# Designing a small binder for a phage Gp6 domain protein

How can one small protein cover a surface that mixes oily side chains with hydroxyl groups, arginines and acids? It must bury the nonpolar parts while offering partners to any polar groups it takes away from water. That is the problem posed by this site on a Gp6 domain containing protein from an uncultured Caudovirales phage.

Target sequence: MALITLSELKSVLGIGDIYADSIVQAVADSAENIILSYLIFDDVSIVGASLTNNVARFYCHDNTFVVGQALTVTGCGSPFNGSRTVTKVGYDEYNVTYFEAAITNADISKRQIIPNGRAVLTSQAALYDTTPEVREAALAVACDIWITRTGTLGQQGVDFQSPAPYRLGRSMLTRVSGLLGKHLDTRGYLG

Starting binder, a helical miniprotein of 92 residues: SRELREARRKMRQARREVARLSPEEFLEVFRRVAEKFPDPDVQEILEVLEDGEINALQVPPFLYIQFQGNPEEGIRLADLLLRELREFAAEQ

The predicted pose of the binder on its target:
């Protein structure tokens, strides 16, 4: 939602108020999901945290970080949020992955983080909402989704409630790469 | 969905292994993947990679995106990619 507005999309498409806002918003949301899936590919959801002897442990389902990486942690509250360097990775006795970082603080027994926290490579944390090429890519994908759905041959009255799945065609793949490829060339995740 | 998170996790792992390869080495790996996973989306990504319009580090994210509508196939593809990356490394 934050990447493009309904007003921006309507303006680019030249459609005014012909269609219900919910229909246009669904297209914007689909485009945002695609672009965010591309950009935040390496983020991790944090489901729990503990702190013992100045070592914080962050529990997550899908840890891909390695020792030495610099992360930005959000959504876990004090003292967990902030810039963190991974000092250890592993699995607990329930096969839940974790990473650890040094945080000077009194001990905190393990607790659930609800809603889930997030860790992302610090080099990637700044890519959202204010970056012109990210917003341009989201608008381009949204326009392509719209044209694909409204340009469907053979039937009057496009069914916007159950649309066909959208896939990036070749031209859109190369356009997204041209706009955003530099944001994925991150050497900051060296182990 | 759970399957979608699993596909993402495996493609993220693959991307870290891709980062250790030269562009030419990854192209060899991905040609093997495309042969063993005949799929129009995989073939198209191979073609844009061969044409230099995307780089190797962009391949796992694009594979994840293109298979979001079929995450079980996305998992199979990610498993194949990981296997081929590991076999290539063992040949070196």
């Amino acid at each position: 939602m934050a990447l493009i507005t309904l007003s921006e999309l309507k303006s680019v498409l030249g459609i005014g108020d012909i269609y219900a806002d919910s229909i246009v918003q669904a297209v914007a949301d689909s485009a945002e999901n695609i672009i965010l899936s591309y950009l935040i590919f390496d983020d991790v959801s944090i489901v729990g945290a503990s702190l013992t002897n100045n070592v914080a442990r962050f529990y997550c389902h899908d840890n891909t970080f390695v020792v030495g990486q610099a992360l930005t942690v959000t959504g876990c509250g004090s003292p967990f949020n902030g810039s963190r360097t991974v000092t250890k990775v592993g699995y607990d006795e329930y096969n839940v992955t974790y990473f650890e970082a040094a945080i000077t603080n009194a001990d905190i027994s393990k607790r659930q983080i609800i809603p889930n926290g997030r860790a992302v490579l610090t080099s990637q944390a700044a890519l959202y909402d204010t970056t012109p090429e990210v917003r341009e890519a989201a608008l381009a994908v949204a326009c392509d989704i719209w044209i694909t759905r409204t340009g469907t041959l053979g039937q009057q009255g496009v069914d916007f409630q159950s649309p066909a799945p959208y896939r990036l065609g070749r031209s859109m793949l190369t356009r997204v790469s041209g706009l955003l490829g530099k944001h994925l060339d991150t050497r900051g995740y060296l182990g | 969905s759970r399957e979608l998170r699993e596909a993402r996790r495996k493609m993220r792992q693959a991307r870290r292994e891709v980062a250790r390869l030269s562009p030419e080495e990854f192209l060899e790996v991905f040609r093997r993947v495309a042969e063993k996973f005949p799929d129009p989306d995989v073939q198209e990504i191979l073609e844009v990679l061969e044409d230099g319009e995307i780089n190797a580090l962009q391949v796992p994210p694009f594979l994840y995106i293109q298979f979001q509508g079929n995450p079980e196939e996305g998992i199979r593809l990610a498993d194949l990619l990981l296997r081929e990356l590991r076999e290539f490394a063992a040949e070196q």

Every structure and binding effect here is computed, not measured. Each step makes one or two mutations in the template, meaning the best binder so far, and is compared with it.

## Target F41 and the R167–R170 stretch

Is complex formation with the target favored or disfavored by Y64F? Neither, according to the prediction. In binder helix 4, either ring rests against target F41, which suggests that the tyrosine hydroxyl adds little. The template keeps Y64.

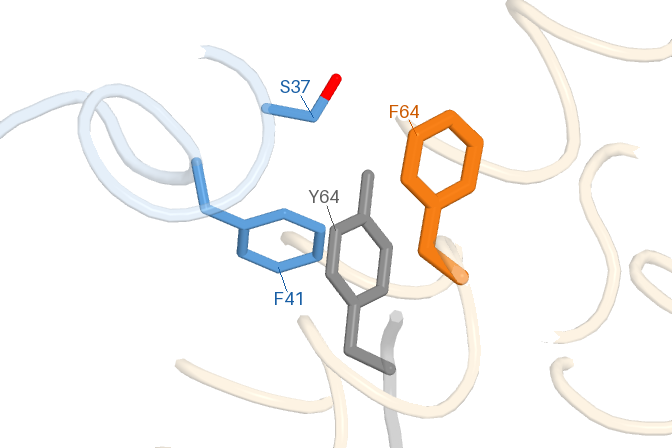
Y64F is shown near target S37 and F41, with the old side chain gray, the new one orange and target residues blue. Here and below, any dashes link polar atoms that lie close in one sampled model; only those that persist from model to model count as bonds in the text.

Does the binder attach better after D41W? Yes, it is predicted to attach better. Binder D41, in helix 3, lies against target R167 and forms a salt bridge with it. Tryptophan gives up the charge pair but keeps the packing, and binder Q66 gains a backbone hydrogen bond to the same arginine. A broad aromatic ring can be a good neighbor for arginine, which may explain the gain. W41 enters the template.

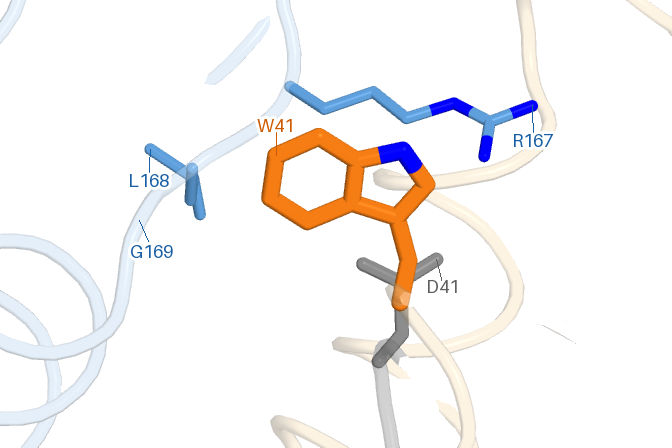
D41W is shown with target R167, L168 and G169.

Do L57V and Q66E together leave the target bound more firmly? No, far less firmly in the prediction, and no reliable pose emerges. Both sit in binder helix 4. In the template, L57 only grazes target L184, whereas Q66 packs against target R167 and L168 and hydrogen bonds to the L168 backbone. Glutamate lacks glutamine's side-chain hydrogen bond donor, a plausible cost, but this step cannot separate the two mutations. Both are dropped.

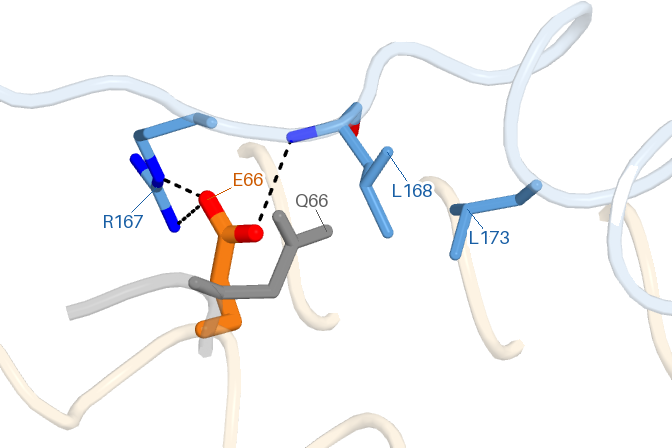
Q66E is shown with target R167, L168 and L173.

Does E47Y favor or disfavor the complex? Neither, in the model. In this comparison, both side chains reach from binder helix 3 only to the fringe of target R170, and binder E44 loses its packing on that arginine. So marginal a contact probably offers a ring little to work with. E47 stays.

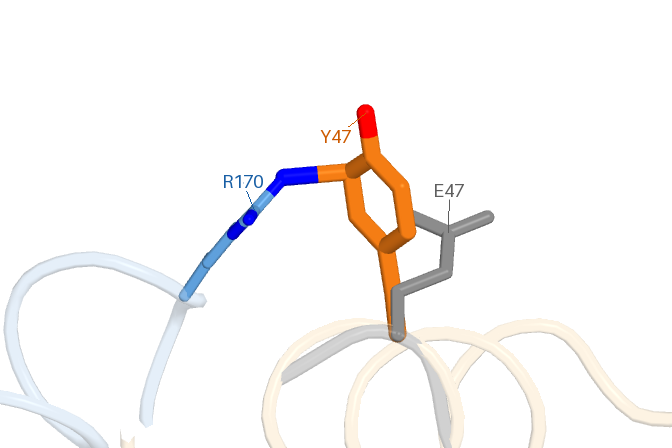
E47Y is shown beside target R170, with the old binder laid onto the new pose.

## Target Y38, S177 and R167

Does Q58D help the binder attach? Yes, attachment is predicted to improve. Binder Q58, in helix 4, hydrogen bonds to target Y38 and S177. Aspartate keeps both bonds and adds packing against Y38, although binder E53 loses a backbone hydrogen bond to S177. Both target residues carry hydroxyls, and a short, charged acceptor may suit them better than a longer neutral amide. D58 joins W41 in the template.

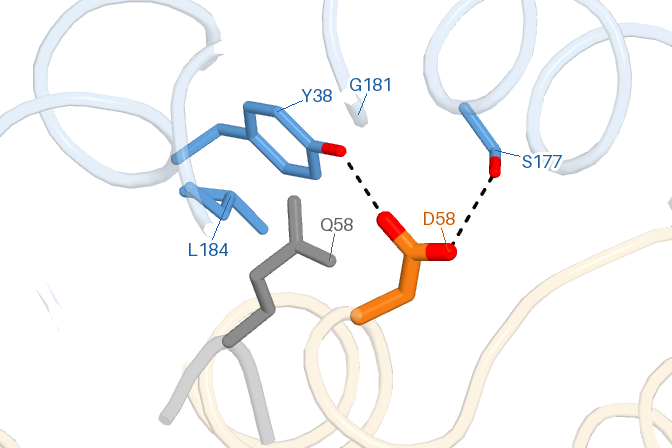
Q58D is shown with target Y38, S177, G181 and L184.

Is the target held more firmly after N70F? No, the modelled hold is about as firm. Neither side chain in this binder loop makes a lasting target contact, so the added ring apparently finds nothing to cover. N70 stays.

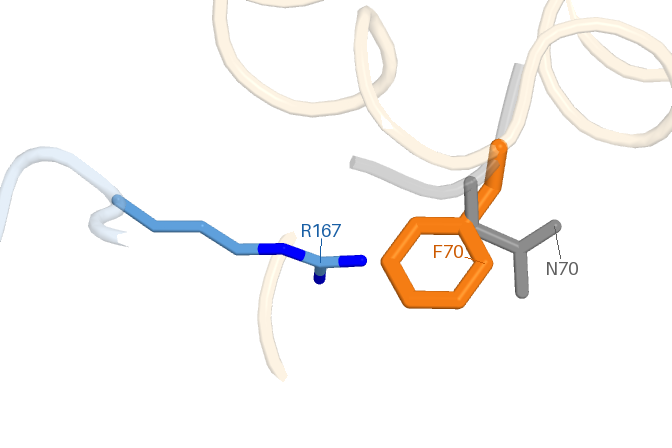
N70F is shown with target R167.

Is complex formation favored or disfavored by the reversal W41D? Neither, by the computation. The salt bridge to target R167 returns and binder E44 forms another, while binder Q66 loses its backbone hydrogen bond there. With D58 present, charge pairing and aromatic packing seem to serve about equally, so tryptophan's earlier advantage may depend on context. The template keeps W41.

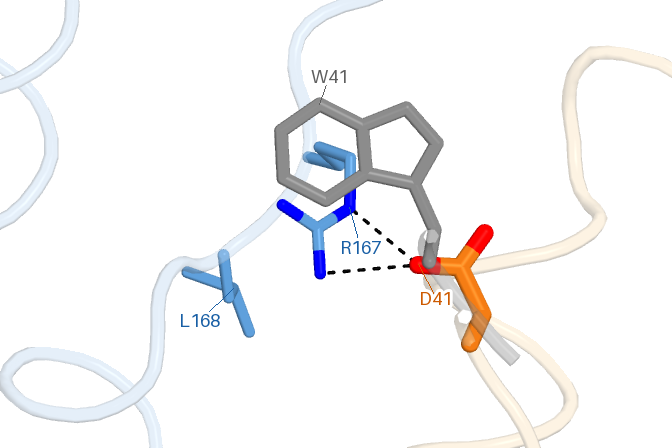
W41D is shown with target R167 and L168.

Does the binder attach better with R5E and W41D combined? No, it is expected to attach about as before. In binder helix 1, R5 has no lasting contact, whereas E5 hydrogen bonds to target S45. Binder D41 again pairs with target R167, and binder R8 gains packing on target F41. These new contacts bring no clear advantage, and neither mutation is kept.

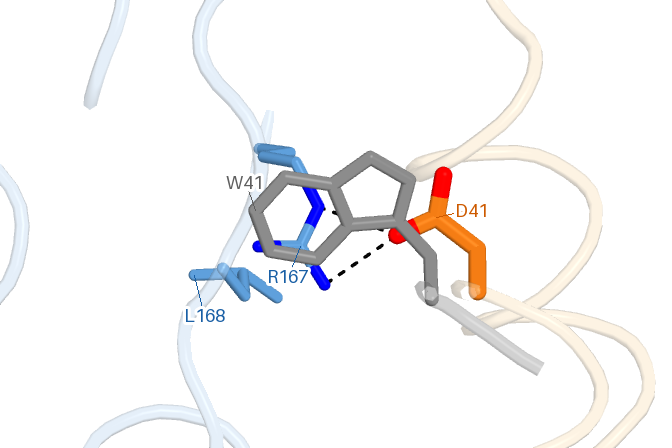
W41D, made together with R5E, is shown with target R167 and L168.

## The binder's loops and helix 4

Does N55G leave the target bound more firmly? No, about as firmly in the prediction. This binder loop position only brushes target S177 with or without a side chain, so the amide probably contributes little. Binder R12 gains a salt bridge to target D42, without evident benefit. N55 stays.

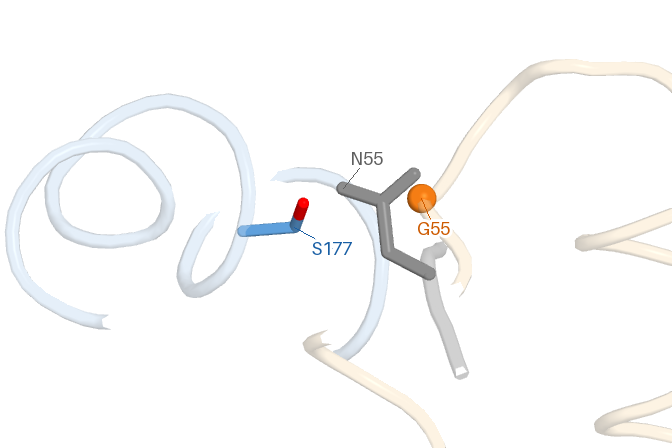
N55G is shown beside target S177.

Does Q68G favor or disfavor complex formation? Neither, as modelled. Binder Q68, in the loop after helix 4, hydrogen bonds to target N33 and S37, and glycine loses both bonds. Water may replace them at little cost, as it often does at the edge of an interface. The template retains Q68.

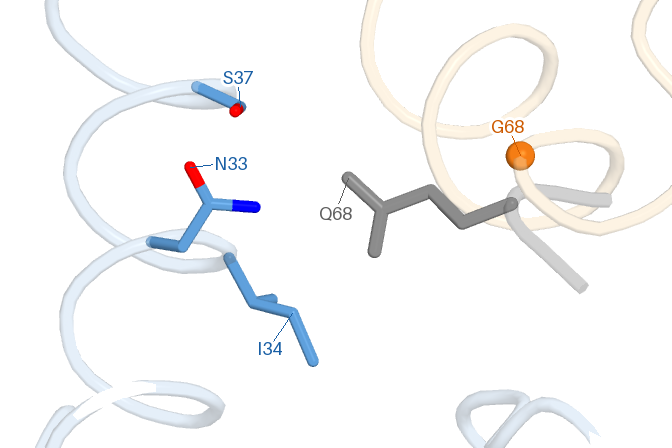
Q68G is shown with target N33, I34 and S37.

Is attachment better after I65L? No, it is predicted to be much the same. Binder I65, in helix 4, nestles against target I34, Y38 and L168. Leucine keeps the first two contacts, while binder D58 and Y64 lose some packing. This nonpolar patch appears to accept either branching pattern. I65 stays.

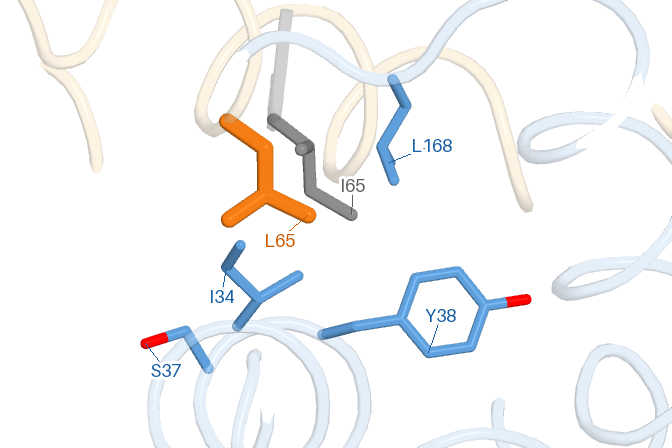
I65L is shown with target I34, S37, Y38 and L168.

Is the target gripped more firmly after L57I? No, the computed grip is similar. In this template, binder L57 lies against target D185, while isoleucine leans on target L184 instead. One modest contact seems to replace another, and L57 remains.

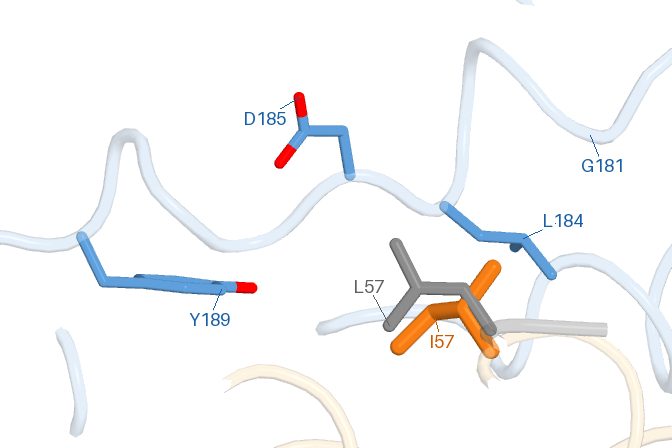
L57I is shown with target G181, L184, D185 and Y189.

Is the complex favored or disfavored by D58K? It is strongly disfavored in the prediction, with no trustworthy pose to inspect. Binder D58 hydrogen bonds to and packs against target Y38 and S177. Lysine is longer, positively charged and unable to accept hydrogen bonds through its side chain, so it probably cannot fill that role. D58 stays.

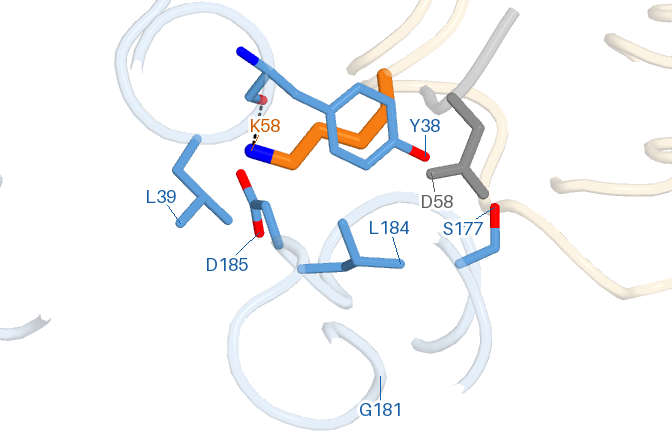
D58K is shown with target Y38, S177 and neighboring residues.

## Target R170, L173 and S177

Does D51E make the binder attach better? No, predicted attachment is about as before. Either acid reaches from binder helix 3 to form a salt bridge with target R170, whose flexible side chain can presumably accommodate the extra length. D51 stays.

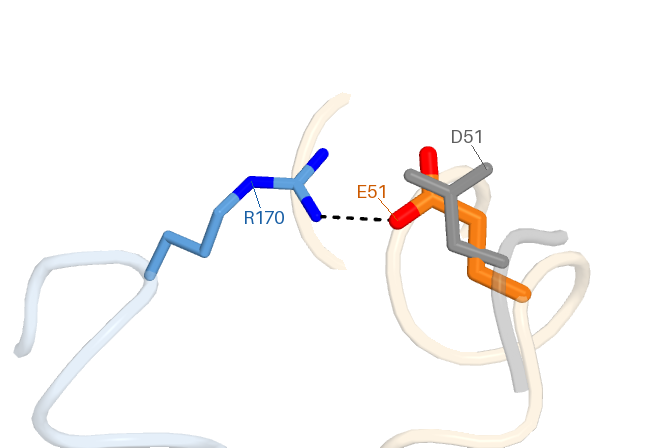
D51E is shown with target R170.

Do W41D and V48L together hold the target more firmly? No, about as firmly in the model. In binder helix 3, V48 touches only target R170, while leucine also reaches target L173 and T174. Binder D41 regains its salt bridge to target R167, but binder E53 loses its own to target R170, and binder Q66 loses its backbone bond to R167. Gains and losses may cancel, and the template is unchanged.

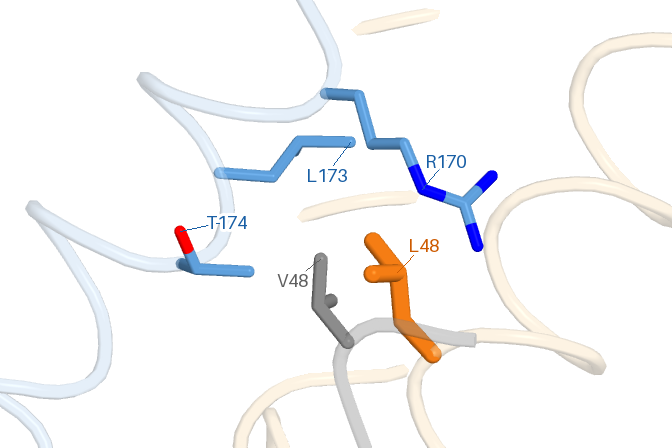
V48L, made together with W41D, is shown with target R170, L173 and T174.

Does D58T favor or disfavor the complex? It is predicted to disfavor it heavily. Threonine packs against target S177 and L184 but makes neither of aspartate's hydrogen bonds, and binder F62 loses contact with target V176. Glutamine and aspartate both link target Y38 to S177, so the likely need is an acceptor that reaches both, and being small and polar is not enough. D58 remains.

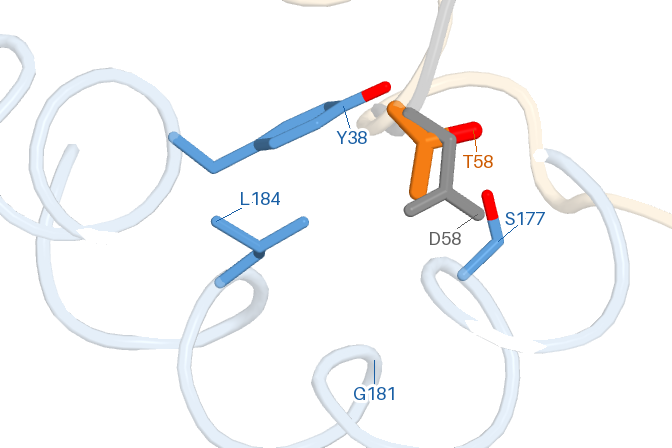
D58T is shown with target Y38, S177, G181 and L184.

Does the binder attach better after E44Y? No, about as well by prediction. Tyrosine in binder helix 3 keeps the packing on target R170 but loses glutamate's hydrogen bond to its backbone. Elsewhere, the gains include binder I45 touching target L173, while binder E53 loses its salt bridge to R170. The exchange looks even, and E44 stays.

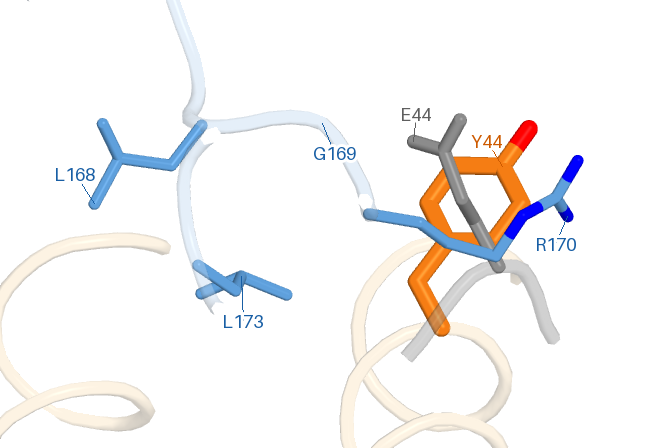
E44Y is shown with target L168, G169, R170 and L173.

Do R5E and V48L together leave the target bound more firmly? Yes, more firmly in the prediction. Binder E5 makes no lasting contact, while binder L48 extends the packing from target R170 to L173. Binder R8 gains packing on target F41, and binder R15 engages target L184, though binder E53 loses its salt bridge and binder Y64 a contact. Extra nonpolar burial is a plausible cause, but neither mutation is tested alone, and each makes little difference alongside W41D. Both enter the template.

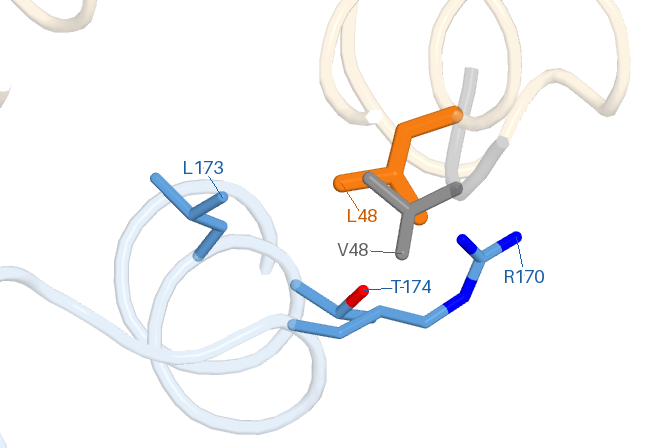
V48L, made together with R5E, is shown with target R170, L173 and T174.

## What this target wants from a binder

The best design carries R5E, D41W, V48L and Q58D. It is predicted to bind far better than the starting binder, with a confidently modelled interface.

Final binder: SRELEEARRKMRQARREVARLSPEEFLEVFRRVAEKFPDPWVQEILELLEDGEINALDVPPFLYIQFQGNPEEGIRLADLLLRELREFAAEQ

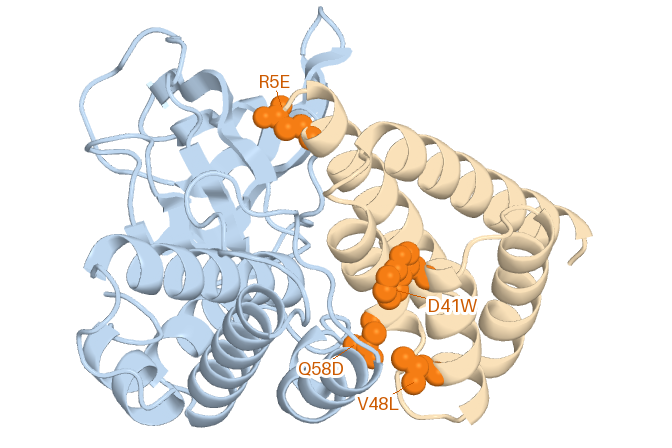
The final complex shows the target in pale blue and the binder in pale orange, with side chains that differ from the start as orange spheres.

The predictions favor a compact hydrogen bond acceptor at binder position 58, bridging target Y38 and S177. Aspartate does best among those tried, and glutamine is workable. Nearby, binder F62 and I65 cover the nonpolar surface around target Y38 and L168, with leucine also tolerated at 65. Binder Q66 hydrogen bonds to the target backbone at L168.

Target F41 is surrounded by binder M11, P61 and an aromatic ring at 64. Binder R8, R12 and R15 join that packing and pair with target D42, D43 and D62. Of these binder positions only 64 is varied, so the others' importance is inferred from the model.

Along binder helix 3, the predictions accept tryptophan or aspartate opposite target R167 and either acid at 51 opposite target R170. They favor leucine at 48, reaching target L173, when W41 and E5 accompany it. The mutations tried at binder loop positions 55, 68 and 70 change little. What the predictions warn against is lysine or threonine at 58, and the combination of L57V with Q66E.